Designing a minibinder against a streptococcal DUF1048 protein

The target is a DUF1048 domain-containing protein from Streptococcus.

Target sequence: MKNKYKKHTDKLQDLIDLEYPSQKLYPGIIQDIYNLTKSIGRGENLGDISFFSLARRFVDETMDYKSEILVVLKQLEKELKKEN

Starting binder: MKEEIRRRARKIVEDMIEQIEKFAKKKGGKYEKEAQEAIKKLKKLLEIAENEGYIRKIKDTFLSFLFSIDD

Predicted complex (target, then binder):
């Protein structure tokens, strides 16, 4: 119910909806990041996830090195590590 | 093949340097050393880039810098 990471997961969803509005509907890094935000929001166990690997996939698939999505991914990882 | 790799690497490195400088400026010089080290490495990788392996190293260099700075 309560999502202590809501600031960052909402920001990621907003950025995806702004920058890649259709891509969340198709298999790929954008959908995977979007689904990750839902899993975090539901308090699900994330397992052994590497945010650096997500960022690598993001740049490989989009060729976008300027997107704030990269920054927020890093910020979200930092917040998650504070709690674990 | 090498010409295409070098052209792609140049475009990517130019974008990355711009972003690194922007982040360093926003932090008031706190990460200036790290930013210059990353920029130097990117320029070196560009100079010797000849295959996809170097494109990978360029991307990893940028992401390592980005993930090393605090907000």
């Amino acid at each position: 119910m309560k999502n202590k990471y809501k600031k960052h997961t909402d920001k990621l969803q907003d950025l995806i909806d702004l920058e890649y509005p259709s891509q969340k509907l198709y298999p790929g890094i954008i959908q995977d990041i979007y689904n990750l935000t839902k899993s975090i929001g539901r308090g699900e166990n994330l397992g052994d996830i590497s945010f650096f690997s997500l960022a690598r996939r993001f740049v490989d698939e989009t060729m976008d090195y300027k997107s704030e999505i990269l920054v927020v991914l890093k910020q979200l990882e930092k917040e998650l590590k504070k709690e674990n | 093949m090498k010409e295409e790799i070098r052209r792609r690497a140049r475009k990517i490195v130019e974008d990355m340097i711009e972003q690194i400088e922007k982040f360093a400026k926003k932090k008031g010089g706190k990460y200036e050393k790290e930013a210059q080290e990353a920029i130097k490495k990117l320029k070196k990788l560009l100079e010797i880039a000849e295959n996809e392996g170097y494109i990978r190293k360029i991307k990893d260099t940028f992401l390592s810098f980005l993930f090393s700075i605090d907000d």

All structures here are computer models, and all effects on binding are predicted from them rather than measured.

1. How does the binder mutation L66I affect the thermodynamic favourability of binding? Prediction: it is essentially unaffected. In the binder's third helix, Leu66 rests against the target's Leu70. Isoleucine, equally hydrophobic but branched nearer the backbone, only grazes target Leu70 and Lys74, so a looser fit seems tolerable. The starting design remains the incumbent, the best design so far and the base for the next round.

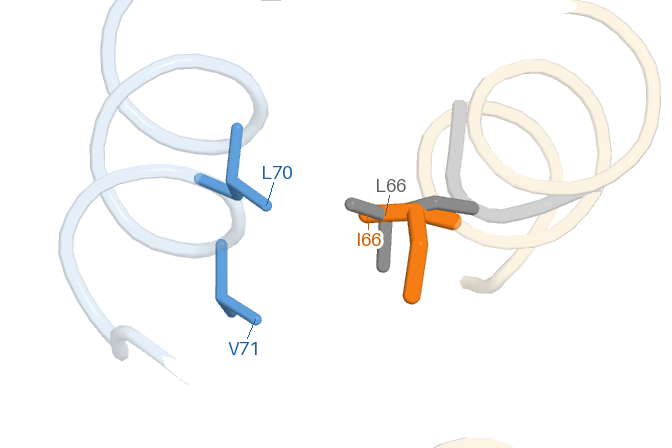
L66I beside target Leu70 and Val71, with the old side chain in gray, the new one in orange and target residues in blue. Dashes in these pictures mark polar contacts in a single prediction; some don't hold up in repeat predictions, and the text doesn't count them.

2. True or false: L42I strengthens binding to the target. Prediction: true, binding improves. Position 42 lies in the binder's second helix, where neither leucine nor isoleucine makes lasting contact with the target, so the contacts do not explain the gain. L42I is carried forward.

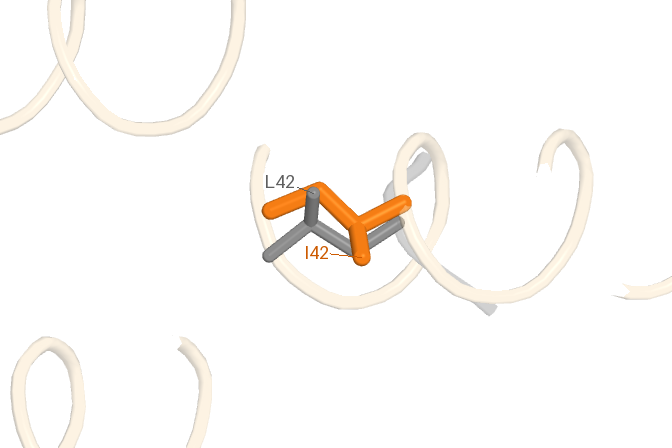
L42I, with no target residue near enough to draw.

3. Do R56Y and L66M together leave binding intact? Prediction: no, they impair it. In the third helix, binder Arg56 forms a salt bridge with target Asp60 while lying against the target's own Arg56. Tyrosine removes that meeting of like charges but also the bridge. Binder Met66 leaves target Leu70 and only brushes Lys74. Elsewhere, binder Phe67 gains contact with target Glu77, and binder Asp71 loses its salt bridge to target Lys74. Neither mutation can be blamed alone, and both are dropped.

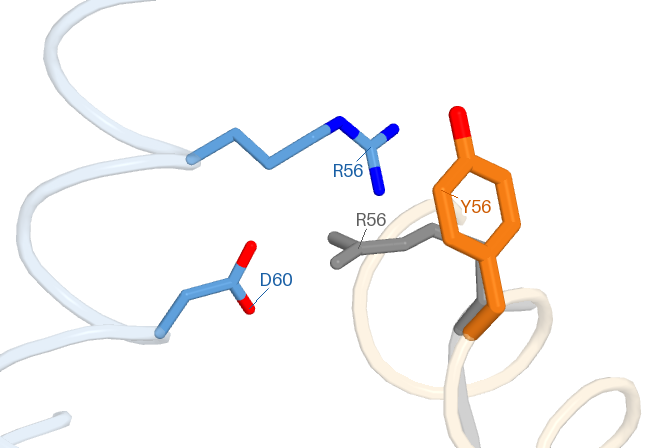
R56Y with target Arg56 and Asp60.

4. What happens to the favourability of binding with L66F and F67W? Prediction: it goes down. Binder Phe67, late in the third helix, nestles among target Phe51, Phe52, Ala55 and Lys74. Tryptophan keeps these neighbours, adds Leu73 and hydrogen-bonds to Glu77, while binder Phe66 touches target Leu70 and Val71 and makes a backbone hydrogen bond to Lys74. Despite the added contacts, the two enlarged side chains may fit awkwardly together. The incumbent stays.

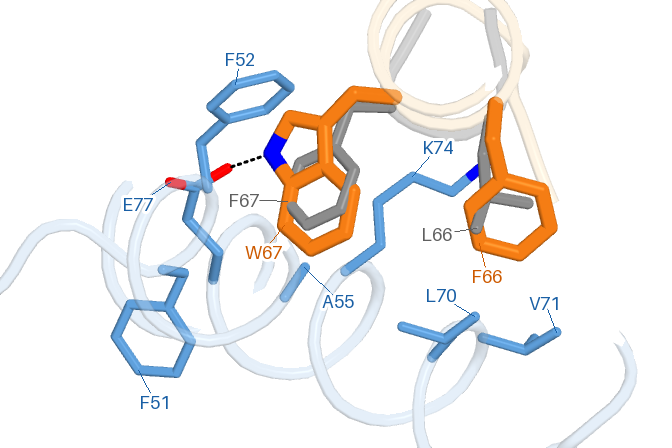
L66F and F67W among target Phe51, Phe52, Ala55, Leu70, Val71, Lys74 and Glu77.

5. True or false: I12M tightens binding. Prediction: true, it gets stronger. In the first helix, binder Ile12 touches Met63 and Tyr65 of a target loop, whereas methionine keeps only Tyr65. Its flexible chain may settle well against the aromatic ring, but the contacts offer no clear reason for the gain. Met12 joins the incumbent.

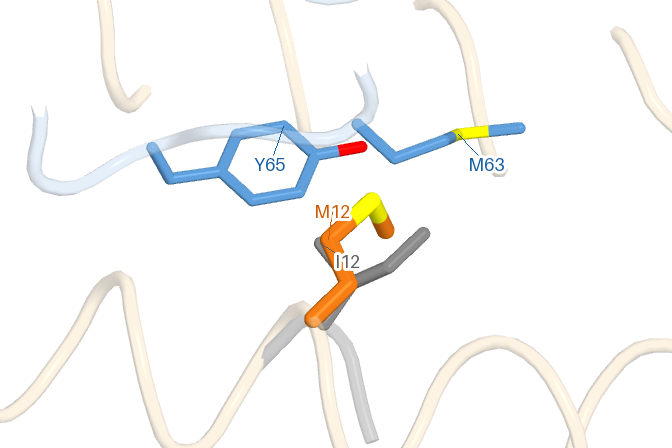
I12M next to target Met63 and Tyr65.

6. Does M16V leave binding intact? Prediction: yes, and it improves it. One turn further along the first helix, both methionine and valine lean on target Tyr65. Valine has fewer rotatable bonds to immobilise, so it may provide the hydrophobic contact at a lower entropic cost. M16V is kept.

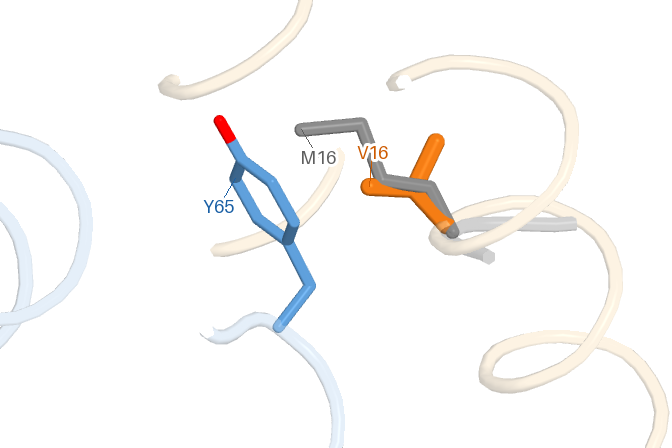
M16V next to target Tyr65.

7. How do E18V and L66I affect the favourability of binding? Prediction: it falls. Binder Glu18, in the first helix, pairs with the positive charge of target Lys66, while valine finds no stable partner. Binder Ile66 slips off target Leu70, which binder Phe62 now touches. Since L66I alone makes little difference in round 1, the lost salt bridge is the likelier cause, although the incumbent has changed since then. Neither mutation is kept.

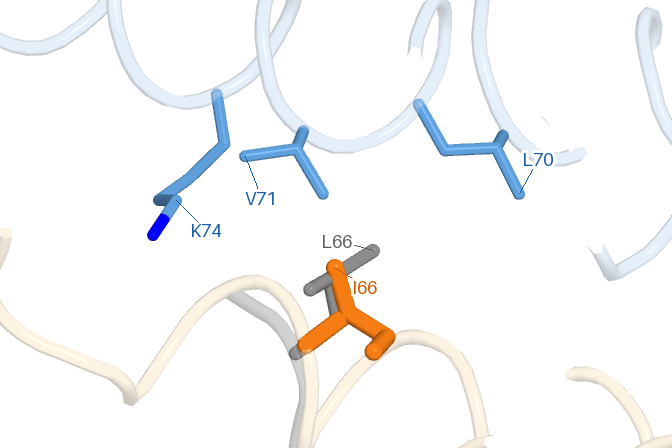
L66I with target Leu70, Val71 and Lys74.

8. True or false: Q19F with K59E strengthens binding. Prediction: false; binding gets far weaker. Binder Lys59, in the third helix, bridges to target Asp60 and lies along Val59 and Tyr65. Glutamate would face Asp60 with a like charge, which may be why the binder docks differently. In the new arrangement, Glu59 sits by target Phe51 and the similarly negative Glu77, and binder position 19, in the first helix, moves from target Lys66 to Phe52, Arg56 and Val59. Either mutation could contribute, and the incumbent stands.

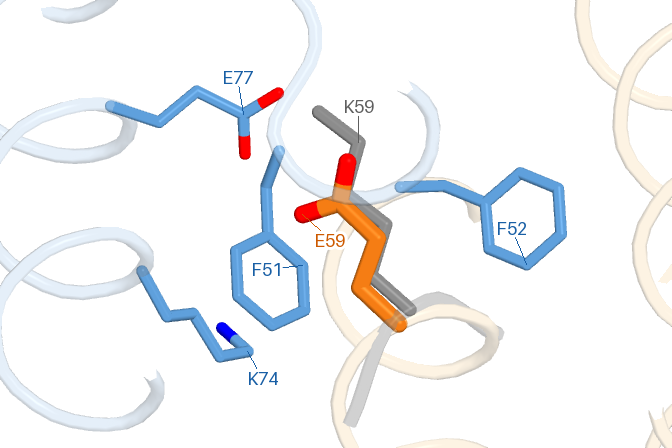
K59E, with the old binder laid onto the new pose, near target Phe51, Phe52, Lys74 and Glu77.

9. Does binding survive F23Q? Prediction: yes, and it improves. Binder Phe23, in the first helix, touches target Val71. Glutamine keeps that contact and adds a hydrogen bond to target Glu68, suggesting that this spot suits a polar side chain. Binder Lys26 also gains a salt bridge to that glutamate, while binder Glu18 and Phe62 settle against target Lys66 and Leu70, respectively. F23Q is carried forward.

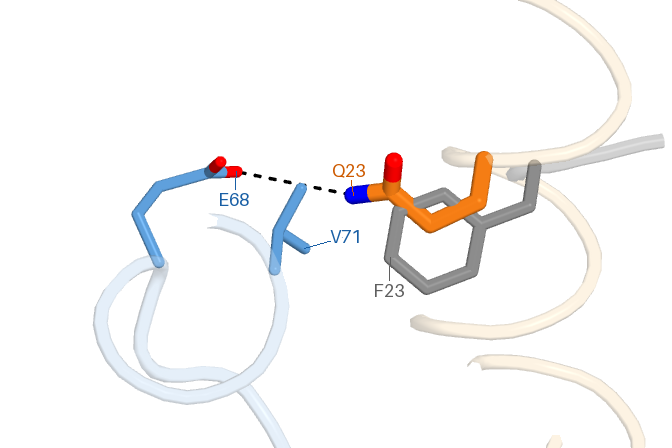
F23Q with target Glu68 and Val71.

10. How does the favourability of binding respond to D70A? Prediction: it goes down. In the binder's tail, Asp70 forms a salt bridge with target Lys78, whereas alanine only skims Lys74 and Lys78. The neighbours loosen too: binder Ile69 loses its backbone hydrogen bond to target Lys78, and binder Asp71 its salt bridge to target Lys74 and hydrogen bond to Gln75. A small, uncharged side chain apparently anchors the tail poorly. Asp70 stays.

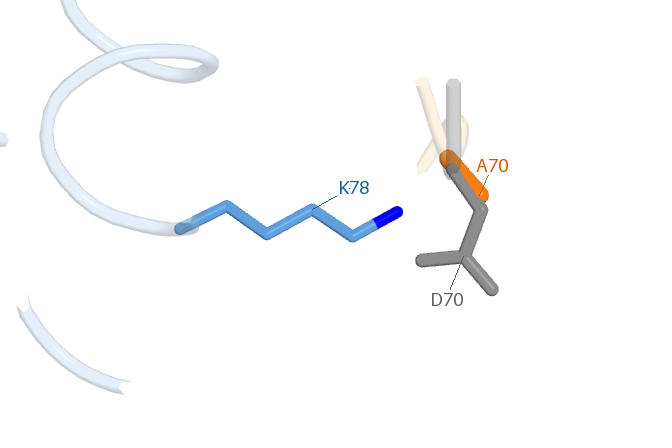
D70A beside target Lys78.

11. True or false: F67Q and I69E strengthen binding. Prediction: false; it becomes much weaker. Of the target residues surrounding binder Phe67, glutamine still rests against Phe51 alone, though it makes a backbone hydrogen bond to Lys74. In the tail, Glu69 lacks isoleucine's backbone bonds to target Lys74 and Lys78, and Asp71 lets go of target Lys74 and Gln75. Binder Leu66 newly reaches target Phe51. Removing an aromatic ring from a hydrophobic patch is plausibly costly, but this round cannot separate the mutations. Both are discarded.

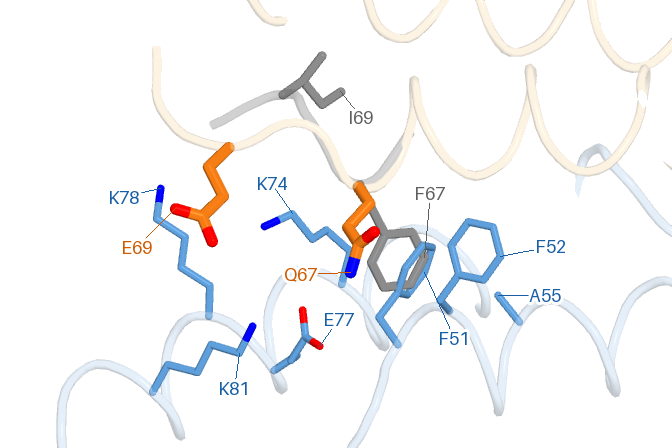
F67Q and I69E with target Phe51, Phe52, Ala55, Lys74, Glu77, Lys78 and Lys81.

12. Do M1S and M12I leave binding intact? Prediction: yes, and they improve it. The binder's first residue has no lasting target contact in either form. Restored Ile12 touches target Met63 as well as Tyr65, and binder Leu63 gains contact with target Val59. Round 5 favors the opposite swap at position 12, so isoleucine cannot simply take the credit: Ser1 or the intervening mutations may matter. Both changes enter the incumbent.

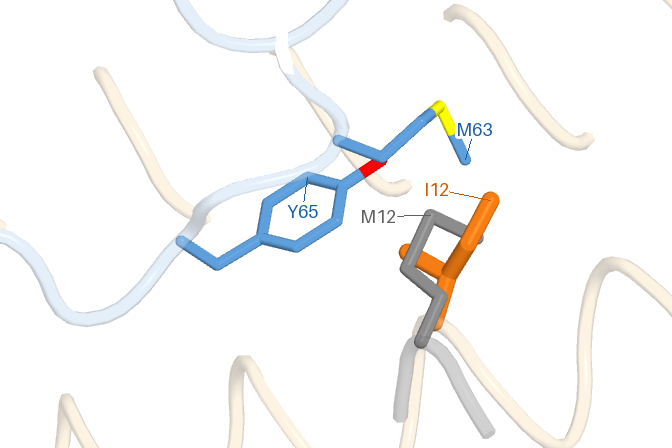
M12I beside target Met63 and Tyr65.

13. How is the favourability of binding affected by K59Y? Prediction: it drops sharply. Tyrosine touches target Val59 and Tyr65, but offers Asp60 only a hydrogen bond in place of lysine's salt bridge. Binder Glu18, Phe62 and Leu63 also lose some packing against the target. Together with round 8, this suggests that position 59 needs a positive charge, a slender side chain or both. Lys59 stays.

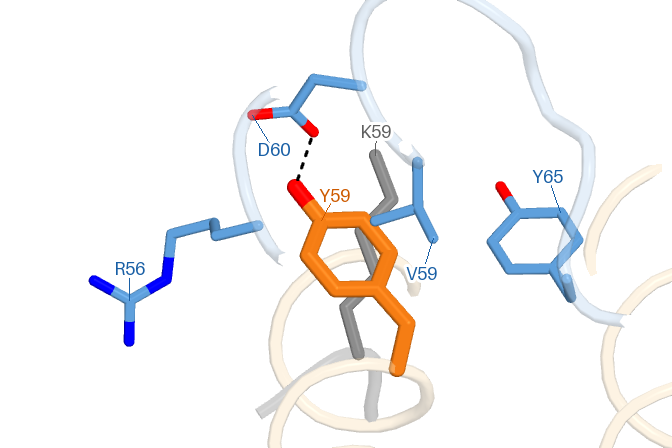
K59Y among target Arg56, Val59, Asp60 and Tyr65.

14. True or false: D70Y strengthens binding. Prediction: false; binding is essentially unchanged. Tyrosine gives up the salt bridge to target Lys78 but, unlike alanine, lies firmly against Val71 and Lys74. Binder Ile69 loses its backbone hydrogen bonds and Phe62 leaves target Leu70, while binder Asp71 gains contacts with target Lys74 and Lys78. Gains and losses seem to cancel, and the incumbent is retained.

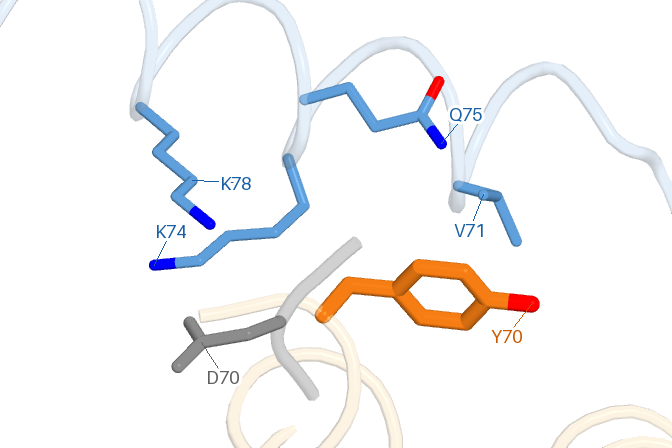
D70Y with target Val71, Lys74, Gln75 and Lys78.

15. Does Y54E leave binding intact? Prediction: yes, essentially untouched. Although position 54 is in the binder's third helix, neither side chain consistently reaches the target, which probably explains why the new charge is tolerated. Binder Leu63 loses contact with target Val59 at no evident cost. The mutation is not adopted.

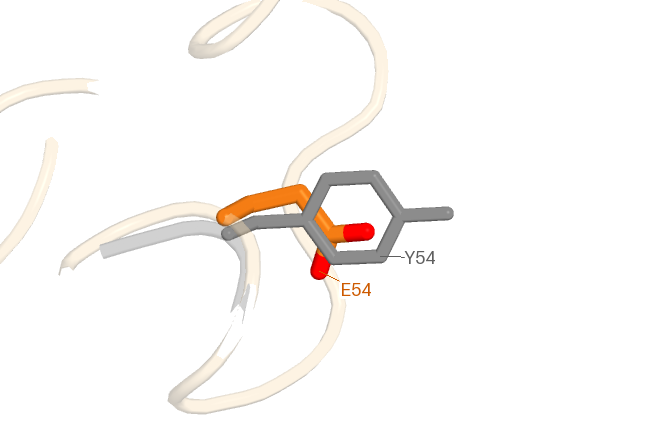
Y54E, with no target residue close enough to show.

16. What does S64N do to the favourability of binding? Prediction: it stays about the same. Binder Ser64, in the third helix, just reaches target Phe52, and the larger asparagine makes fuller contact. A polar amide presumably gains little from lying against this hydrophobic ring. The incumbent keeps Ser64.

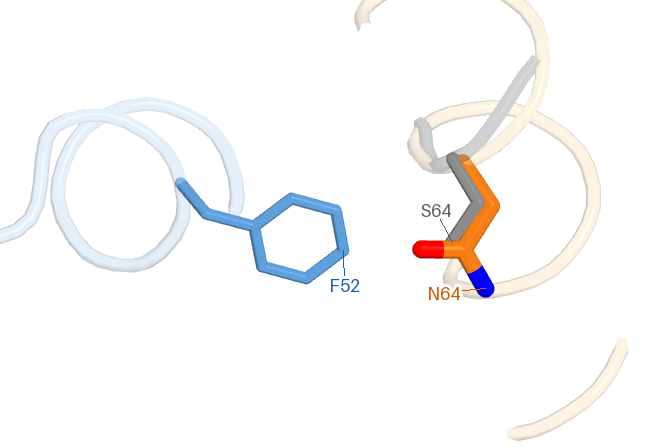
S64N beside target Phe52.

17. True or false: R56V tightens binding. Prediction: false; binding hardly changes. Valine loses the salt bridge to target Asp60 and scarcely reaches target Arg56, and binder Leu63 parts from target Val59. The repulsion between the two arginines disappears as well, which may offset these losses. The missing bridge alone is therefore unlikely to explain round 3. The incumbent holds.

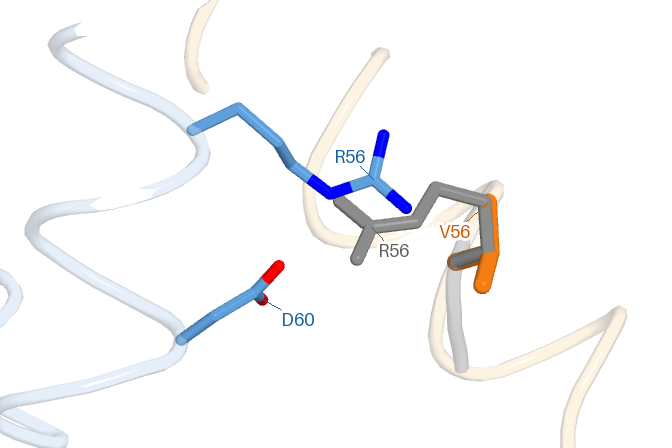
R56V with target Arg56 and Asp60.

18. Do K27V and D71N preserve binding? Prediction: yes, it is much as before. Binder position 27, in the first helix, has no regular target partner either way. At the tail's end, Asn71 replaces aspartate's salt bridge to target Lys74 with a hydrogen bond and holds Gln75 through a backbone hydrogen bond. Binder Gln23 also picks up contact with target Val71. Neutral polar bonds may suffice at position 71, but neither mutation is carried forward.

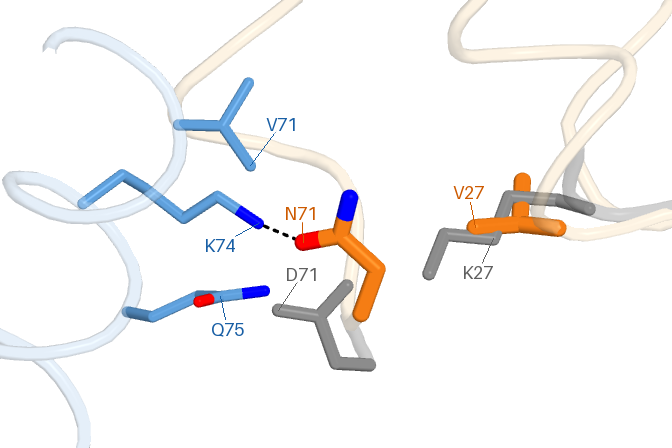
D71N and K27V, with target Val71, Lys74 and Gln75.

The best design overall is the incumbent from round 12. It differs from the start by M1S, M16V, F23Q and L42I, and is predicted to bind far better.

Final binder: SKEEIRRRARKIVEDVIEQIEKQAKKKGGKYEKEAQEAIKKIKKLLEIAENEGYIRKIKDTFLSFLFSIDD

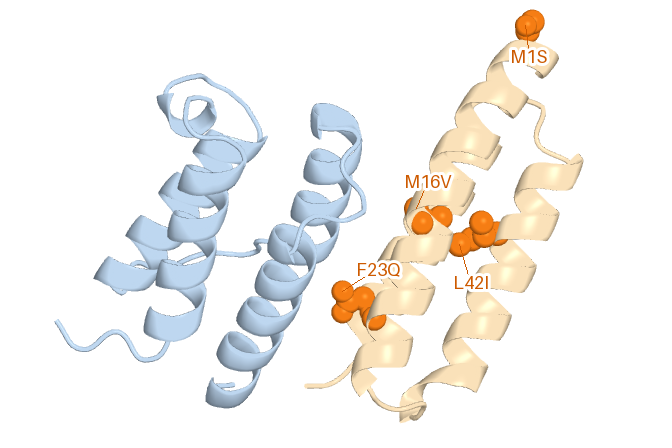
The final complex, with the target in pale blue, the binder in pale orange and side chains that differ from the start as orange spheres.

What does this target want from a binder? The predictions favor a hydrophobic face on the third helix: Leu63 and aromatic Phe67 cover the target patch around Phe52 and Ala55, while Phe62 and Leu66 meet target Leu70. On the first helix, they favor hydrophobic residues at positions 12 and 16 against target Tyr65, with valine preferred to methionine at 16. Glutamine beats phenylalanine at binder position 23, although its contacts do not persist in the final model, and isoleucine beats leucine at 42 for reasons the interface does not reveal.

Around that core, the predictions favor complementary charges, above all binder Lys59 against target Asp60, and probably binder Glu18, which shares target Lys66 with binder Asp15. The tail does best when it holds the target's Lys74 and Lys78 region, with aspartate or tyrosine at position 70 and aspartate or asparagine at 71. Binder positions 54, 56 and 64 tolerate the single mutations tried. The models argue against replacing Lys59, shrinking Asp70 to alanine, enlarging positions 66 and 67 together, or making positions 67 and 69 polar together.